# Editing a nanobody against a putative quinol monooxygenase

The target is a putative quinol monooxygenase from Zooshikella.

Target sequence: MKNIIVIAKVESLPEHLEYIQSELLKLVTASRQDTGVIKYDLHQNINNPCQFVFYEIWESEALLEEHEKQEHLKAFIKNTEQKLKSIEIEKLHKVEA

Starting nanobody, numbered sequentially rather than by an antibody scheme: EVQLQASGGGLVQAGGSLRLSCAASRSKGIFILMGWYRQAPGKQRELVASISLSGSTKYPDSVKGRFAISRDNAENTVYLQMNSLKPEDTAVYYCNTVDASDDEFWGQGTQVTVSS

This is the structural model for those sequences.
Amino acid sequence: MKNIIVIAKVESLPEHLEYIQSELLKLVTASRQDTGVIKYDLHQNINNPCQFVFYEIWESEALLEEHEKQEHLKAFIKNTEQKLKSIEIEKLHKVEA
Amino acid sequence: EVQLQASGGGLVQAGGSLRLSCAASRSKGIFILMGWYRQAPGKQRELVASISLSGSTKYPDSVKGRFAISRDNAENTVYLQMNSLKPEDTAVYYCNTVDASDDEFWGQGTQVTVSS
């Protein structure tokens, strides 16, 4: 059973950047406690400070699905959905060298 | 208020393909689940496909391998690619979305008719 890599891109509307960054950091702290998380790191695009990228590693797709049902993720979406320009998520397997 | 506008239905011969799309109105944010249901005359509405925010999908056995759901989060649009259509796929197809408050929203439906 392979780990699941997630790349999640979240772009803030410019006028909400500070709020969105605060909410993203709260999501990191909470999500790192979810069962099955191996890595949950937040990055900011060097050339577009409104764009943030999560790099996540999960033990299984089933545990990722449980994360998506957690109240802290739903709260994040509810608090931020009118202040985001976009959200895009990709699930990946590592291609071994 | 969320309004869902579905399109892409129509008449098609058995073995053919259709692509349904459903766009949510501009005032709504992010849906945690999007999907398609169908209802034939005299039958209960049934799930055809669902897709989560991260792209996890579910299909009943009756359509698995023939139908593919996808979503475009930037456009708040969900799609259903229907291949190898059969007369028993004839139904009104409804798109459905669920938001972060667990509120459900339904489209008006689009007719799909598959002739033999």

Every structure and outcome here is a computed prediction, and none has been measured.

Round 1. L53R+D102S leaves the starting nanobody a far weaker binder, by prediction. In that starting design, L53 in CDR2 rests against target I89, and D102 in CDR3 forms a salt bridge with target K74. Arginine puts a charge where a hydrophobic contact was, and serine cannot supply the acid of an ion pair. The variant has no reliable modelled pose, so either loss could be responsible.

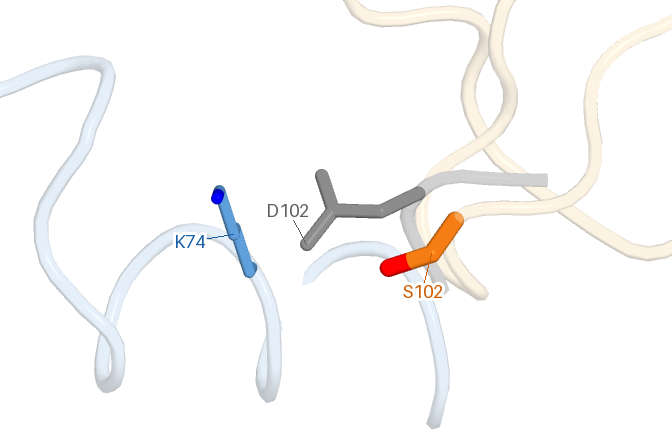
D102S beside target K74, with the variant laid onto the earlier pose, the old side chain in gray, the new one in orange and the target in blue. In every panel, a dashed line is a polar contact in that particular model; some don't hold up in repeat predictions, and the text doesn't count them.

Round 2. From what the model says, I30R+A100Q likely diminishes binding greatly. The binder's I30, in CDR1, lies against target I77, E81 and I87 and hydrogen-bonds to E81 through its backbone. Its A100, in CDR3, sits against target I77 and K78. Larger, polar side chains plausibly suit this partly hydrophobic surface poorly, though the model cannot place the variant with confidence. The starting design remains the current lead.

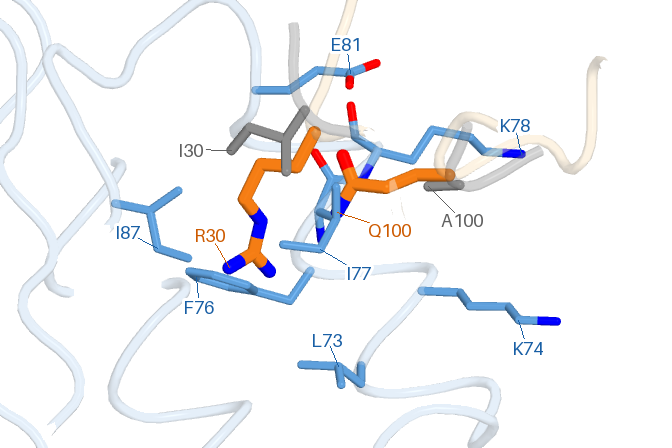
I30R+A100Q laid onto the earlier pose, near target I77, K78, E81 and I87.

Round 3. Benchmarked against the current lead, S54H+S101Y ranks higher for predicted binding. In CDR2, H54 keeps serine's backbone and side-chain hydrogen bonds to target E68 and adds packing against target V6, L64, E68 and I89. In CDR3, S101 only grazes target K78, whereas Y101 lies against it, as an aromatic ring can along a lysine's carbon chain. Either edit could account for the gain, and both are carried forward.

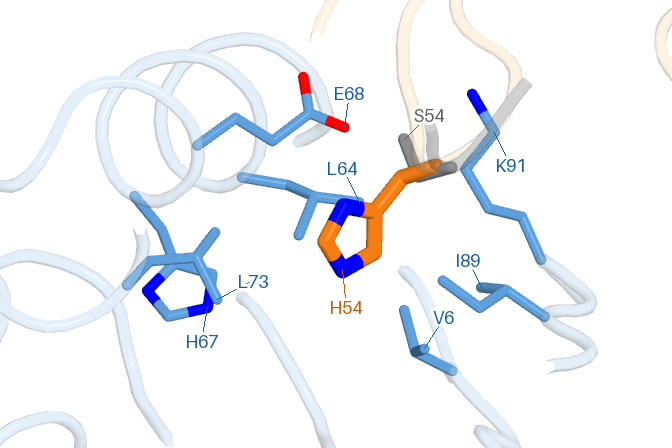
S54H among target V6, L64, E68 and I89.

Round 4. The short version for S52E+S56Y: likely much worse binding. In CDR2, S52 hydrogen-bonds to target E68, and its replacement brings a negative charge close to target E65 and E68. Y56 leans on target E61 and E65 but gives up serine's hydrogen bonds to them and to target K91. The binder's K58 gains a salt bridge with target E65, but repulsion and lost bonds probably outweigh it.

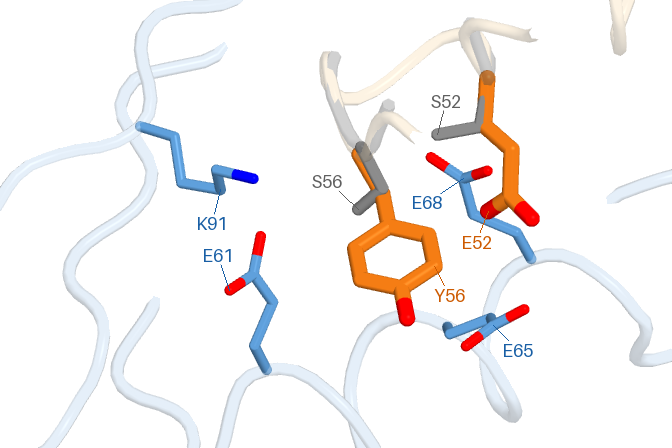
S52E+S56Y facing target E61, E65, E68 and K91.

Round 5. Given S52T+G55D, the variant is expected to fall short of the current lead in binding the target. T52 preserves the hydrogen bond to target E68 and adds packing there. Next along CDR2, G55 hardly meets the target, while D55 bonds to target K91 through its backbone. These contacts do not explain the decline, although an extra acid near a glutamate-rich helix may be unwelcome.

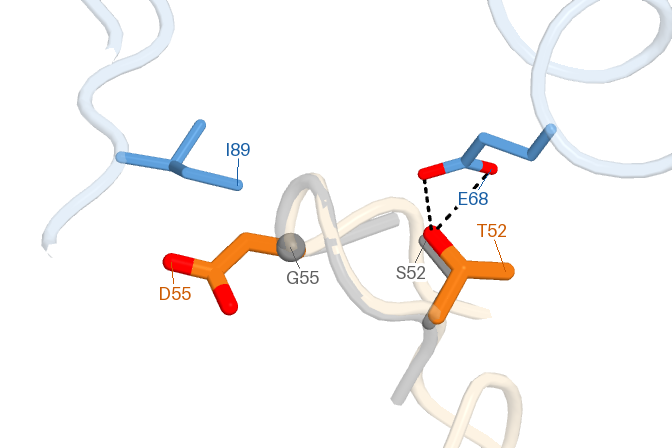
S52T+G55D near target E68 and I89.

Round 6. I32W+H54Y leaves the nanobody a weaker binder in the model. In CDR1, I32 only brushes the target, while W32 presses against target L73, K74 and I77. Y54 touches target L64, H67, E68, L73 and I89 but lacks histidine's hydrogen bonds to E68, and the binder's S56 loses its bond to target E61. The bulky rings may gain packing at the expense of well-aligned polar contacts.

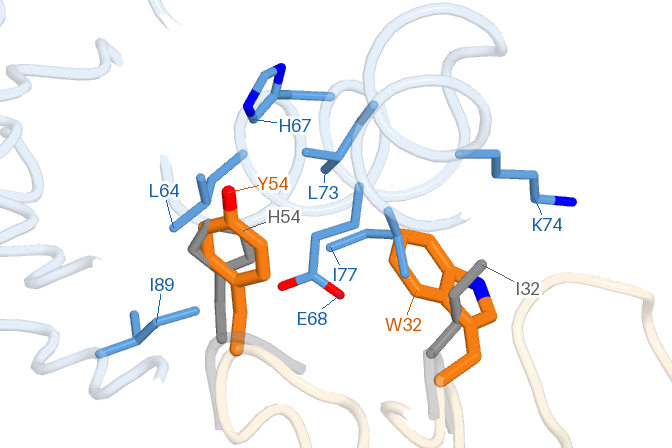
I32W+H54Y beside target L64, H67, E68, L73, K74, I77 and I89.

Round 7. From what the model says, I30L+S52A likely diminishes binding. L30 keeps the contact with target I87 but loses those with I77 and E81, including the backbone hydrogen bond. A52 has no hydroxyl to offer target E68. The binder's K28 and Y101 pick up contacts with target E81, apparently without compensating. Leucine differs from isoleucine only in its branching, yet makes different contacts here.

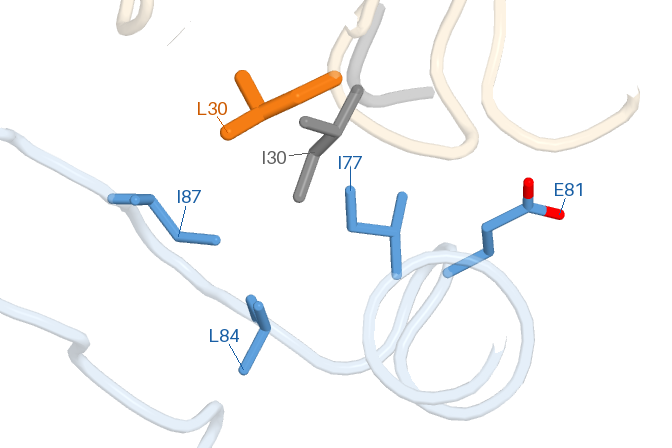
I30L near target I77, E81, L84 and I87.

Round 8. Benchmarked against the current lead, H54T+D102G ranks far lower for predicted binding. T54 still reaches target E68 and I89, but loses the backbone hydrogen bond to E68 and the packing on target V6 and L64. G102 has no lasting contact with the target. As in round 1, removing the salt bridge to target K74 accompanies a large drop, although neither round tests that loss alone.

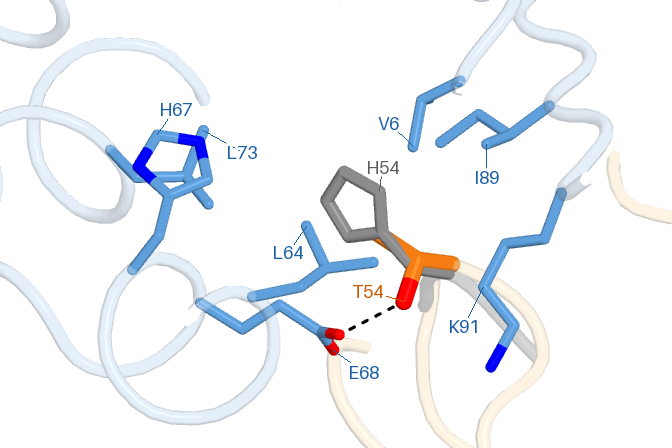
H54T among target V6, L64, E68 and I89.

Round 9. The short version for S27M+G55Y: likely no real change in binding. Position 27, in CDR1, makes no steady contact as either serine or methionine. Y55 rests on target I89 and hydrogen-bonds to its backbone, and the binder's H54 gains a backbone bond to target K91. Meanwhile the binder's S56 loses its bonds to target E61 and K91, so gains and losses may cancel. Neither edit is kept.

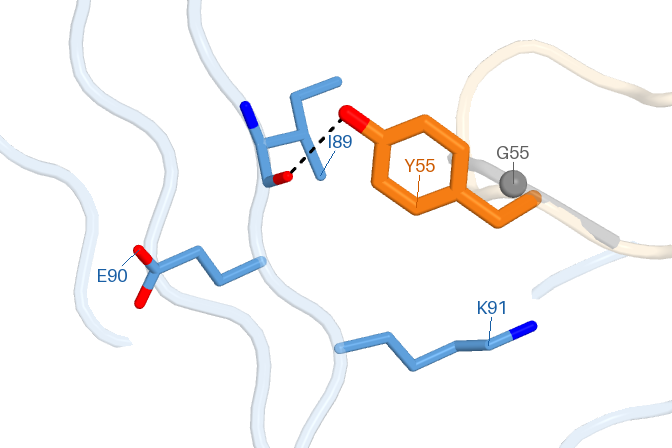
G55Y alongside target I89, E90 and K91.

Round 10. Given I30K+H54Y, the variant is expected to bind less well than the current lead. K30 only skims target I77 and I87 and loses the backbone bond to target E81. This time Y54 packs broadly, bonds to target H67 and keeps the backbone bond to target E68, though not the side-chain one. The binder's K28 and Y101 gain bonds to target Q82 and E81, respectively. Losing isoleucine's fit is a plausible cause, but tyrosine may share the blame.

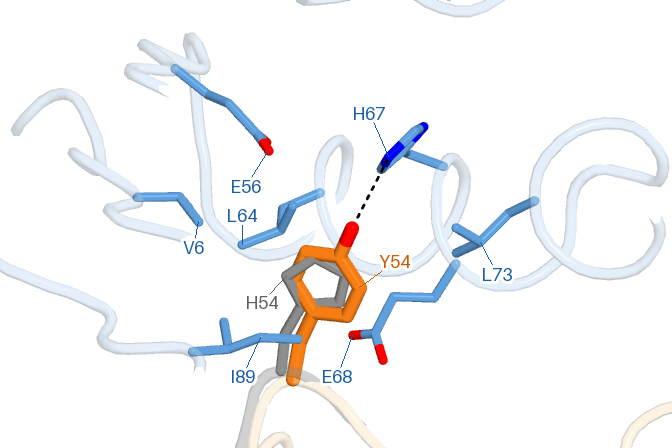
H54Y among target V6, L64, H67, E68, L73 and I89.

Round 11. G55R+Y101H leaves the nanobody about an equally good binder, by prediction. R55 hydrogen-bonds to the backbone of target I89 and, through its own backbone, to target K91, while the binder's H54 loses touch with target V6. H101 lies against target K78 as tyrosine does. Position 55 seems to tolerate large side chains without clear profit, and another ring appears to serve at 101. The current lead stays.

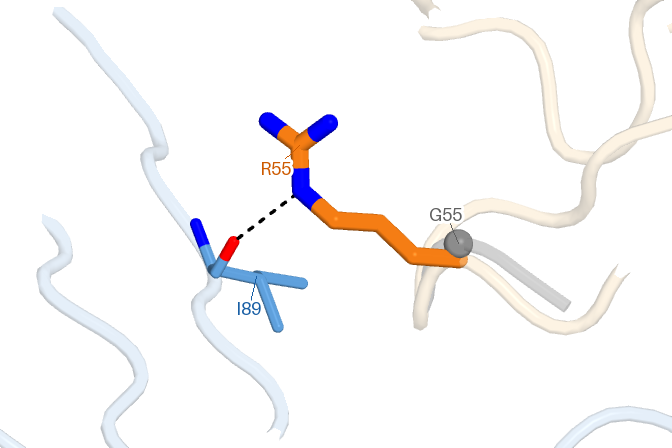
G55R next to target I89.

Round 12. From what the model says, S52I+L53I likely diminishes binding severely. I52 removes the hydroxyl that bonds to target E68, and I53 reshapes the side chain resting on target I89. Adjacent residues that both branch close to the backbone may strain CDR2, but no dependable pose emerges to check that idea.

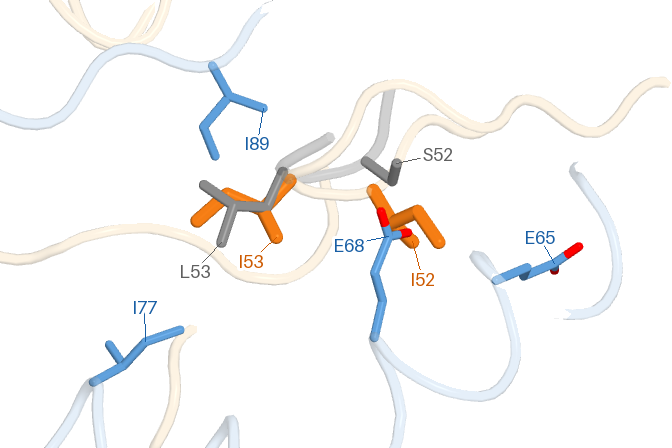
S52I+L53I near target E65, E68, I77 and I89.

Round 13. Benchmarked against the current lead, I30N+A100Y ranks far lower for predicted binding. Asparagine puts a polar amide where I30 meets target I77 and I87. Tyrosine needs much more room than A100, which is tucked against target K74, I77 and K78. The pose is again uncertain, so crowding at 100 and lost hydrophobic contact at 30 are inferences, consistent with round 2.

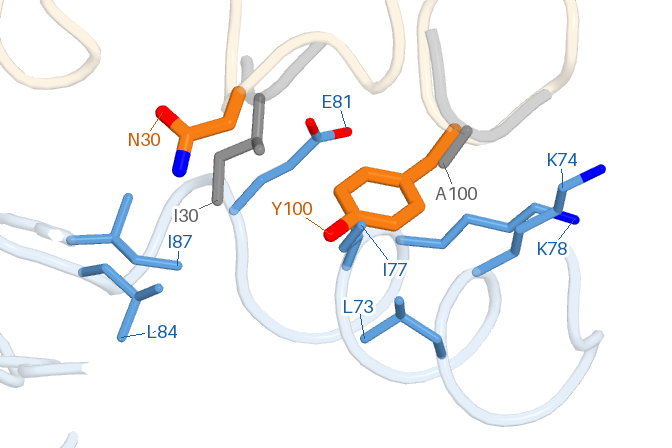
I30N+A100Y laid onto the earlier pose, near target K74, I77, K78, E81 and I87.

Round 14. The short version for I32M+K58H: likely better binding. M32 settles against target L73 and I77, where isoleucine makes little contact. Its flexible, unbranched chain may fit more easily than the tryptophan of round 6. In CDR2, H58 hydrogen-bonds to target E65, whereas K58 has no steady partner in the current lead. The binder's G55 also gains a backbone bond to target K91. The edits share the credit, and both are carried forward.

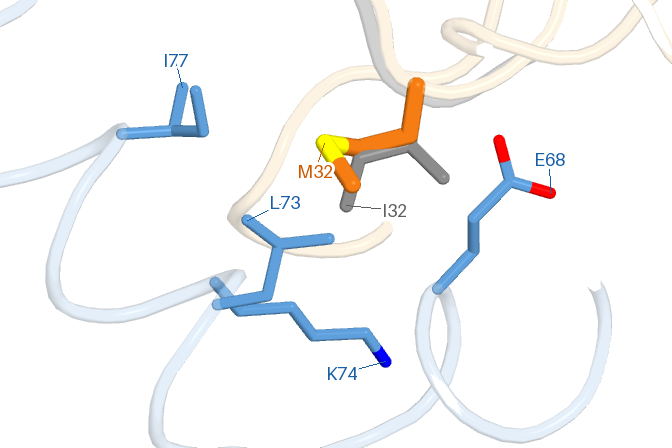
I32M beside target E68, L73, K74 and I77.

Round 15. Given K28R+I30T, the variant is expected to fall short of the current lead in binding. In CDR1, the swap from lysine to arginine moves the contact from target Q82 to target E81. T30 scarcely reaches target I77 and I87 and loses the backbone bond to E81. Threonine branches as isoleucine does, but is probably too short and polar to cover this patch.

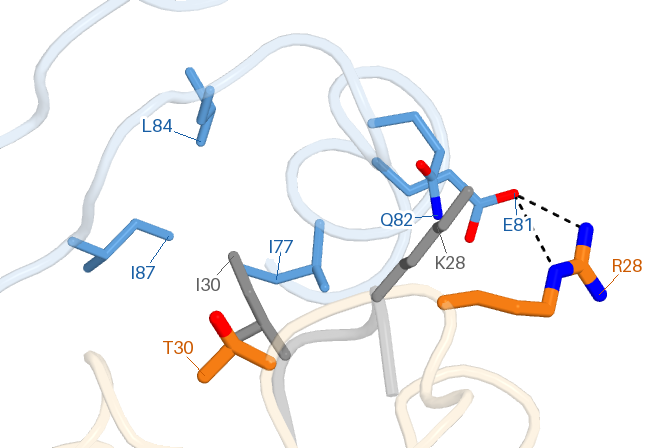
K28R+I30T near target I77, E81, Q82 and I87.

Round 16. S56R+Y101I leaves the nanobody a much weaker binder in the model. R56 forms a salt bridge with target E65 but gives up serine's bonds to target E61 and K91. The binder's M32, G55 and H58 also lose their contacts with target L73, K91 and E65, respectively. I101 still lies against target K78. As in round 4, a large residue at 56 may disrupt more than a new ion pair repays.

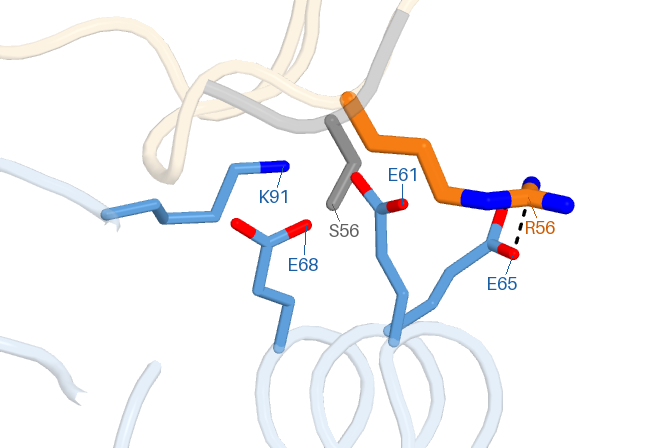
S56R facing target E61, E65, E68 and K91.

Round 17. From what the model says, G29D+S52F likely diminishes binding. In CDR1, G29 lightly touches target E81 and Q82, and D29 puts a negative charge near that glutamate. F52 spreads across target E65, E68 and K69 but cannot make serine's hydrogen bond to E68. Repulsion and the missing bond are both reasonable explanations.

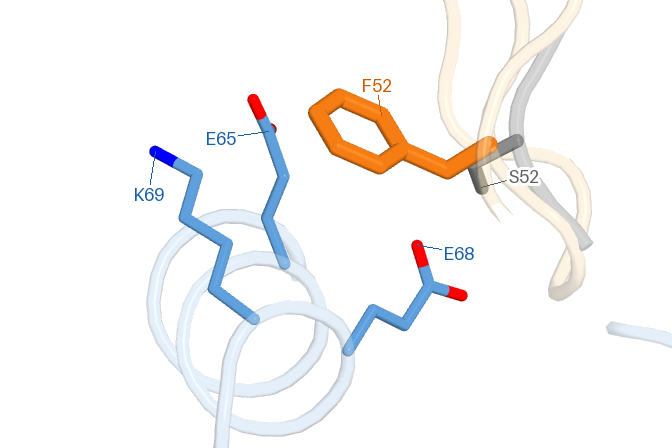
S52F against target E65, E68 and K69.

Round 18. Benchmarked against the current lead, L53R+D102F ranks far lower for predicted binding. The packing of L53 on target I77 and I89 disappears, as does the salt bridge from D102 to target K74. The nanobody takes a different pose, with R53 meeting target E18 and S22, and F102 resting on target Q21 and L25. These new contacts probably reflect a failure to hold the original site.

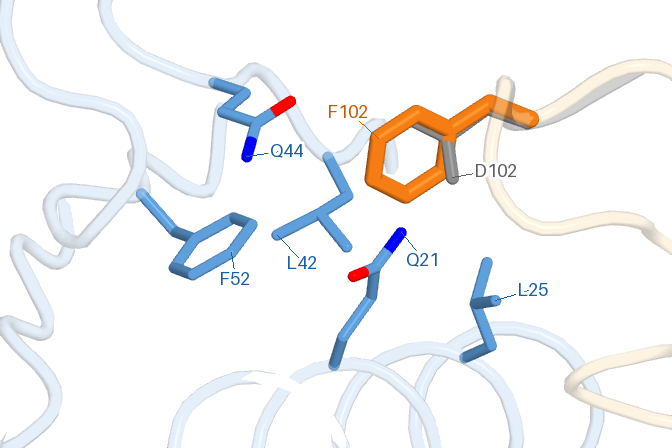
D102F near target Q21 and L25, with the old binder laid onto the new pose.

Round 19. The short version for G29T+H54S: likely better binding. T29, like glycine, only grazes target E81 and Q82, but the binder's neighbouring K28 gains a hydrogen bond to the backbone of target L84. Threonine may help by restricting the shape of CDR1. S54 gives up histidine's packing yet keeps the backbone and side-chain bonds to target E68, while the binder's G55 loses its bond to target K91. The contacts do not settle which edit helps, but they suggest the ring at 54 is dispensable. Both edits are kept.

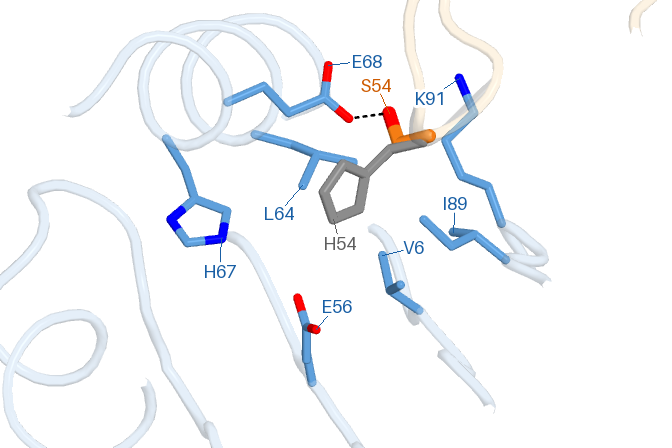
H54S among target L64, E68, I89 and K91.

The round 19 design is the best overall, with a confidently modelled interface and much better predicted binding than the start. It carries G29T+I32M+K58H+S101Y, with position 54 back at serine.

Final sequence: EVQLQASGGGLVQAGGSLRLSCAASRSKTIFMLMGWYRQAPGKQRELVASISLSGSTHYPDSVKGRFAISRDNAENTVYLQMNSLKPEDTAVYYCNTVDAYDDEFWGQGTQVTVSS

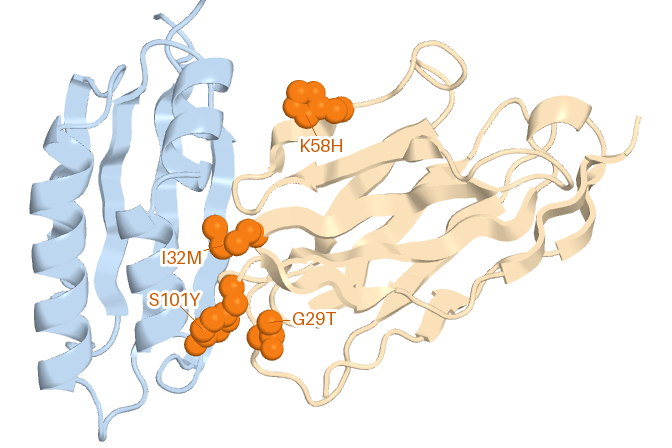
The final complex, with the target in pale blue, the binder in pale orange and side chains that differ from the start as orange spheres.

Because the edits come in pairs, what this target wants is inferred from recurring patterns. On its hydrophobic surface of L73, I77, I87 and I89, the predictions favor well-fitted nonpolar side chains: isoleucine at binder position 30, methionine at 32 and leucine at 53. Every variant that replaces I30 or L53 fares worse, even with an isomer.

Along the target's acidic helix, the predictions favor compact hydrogen-bonding residues. The binder's S52 and S54 engage target E68, S56 engages target E61 and nearby K91, and H58 engages target E65. Histidine also works at 54, while tyrosine and threonine appear there only in poorer variants. Facing target K74 and K78, the favored CDR3 has a small alanine at 100, an aromatic ring at 101 and an aspartate at 102 for the salt bridge. Binder positions 27 and 55 seem more forgiving, and neutral threonine suits 29.

The predictions argue against acids near the target's glutamates, bulk at binder positions 52, 56 or 100, polar residues at 30 or 53, and loss of the charge at 102. Added contacts alone are a poor guide, particularly when they displace existing hydrogen bonds.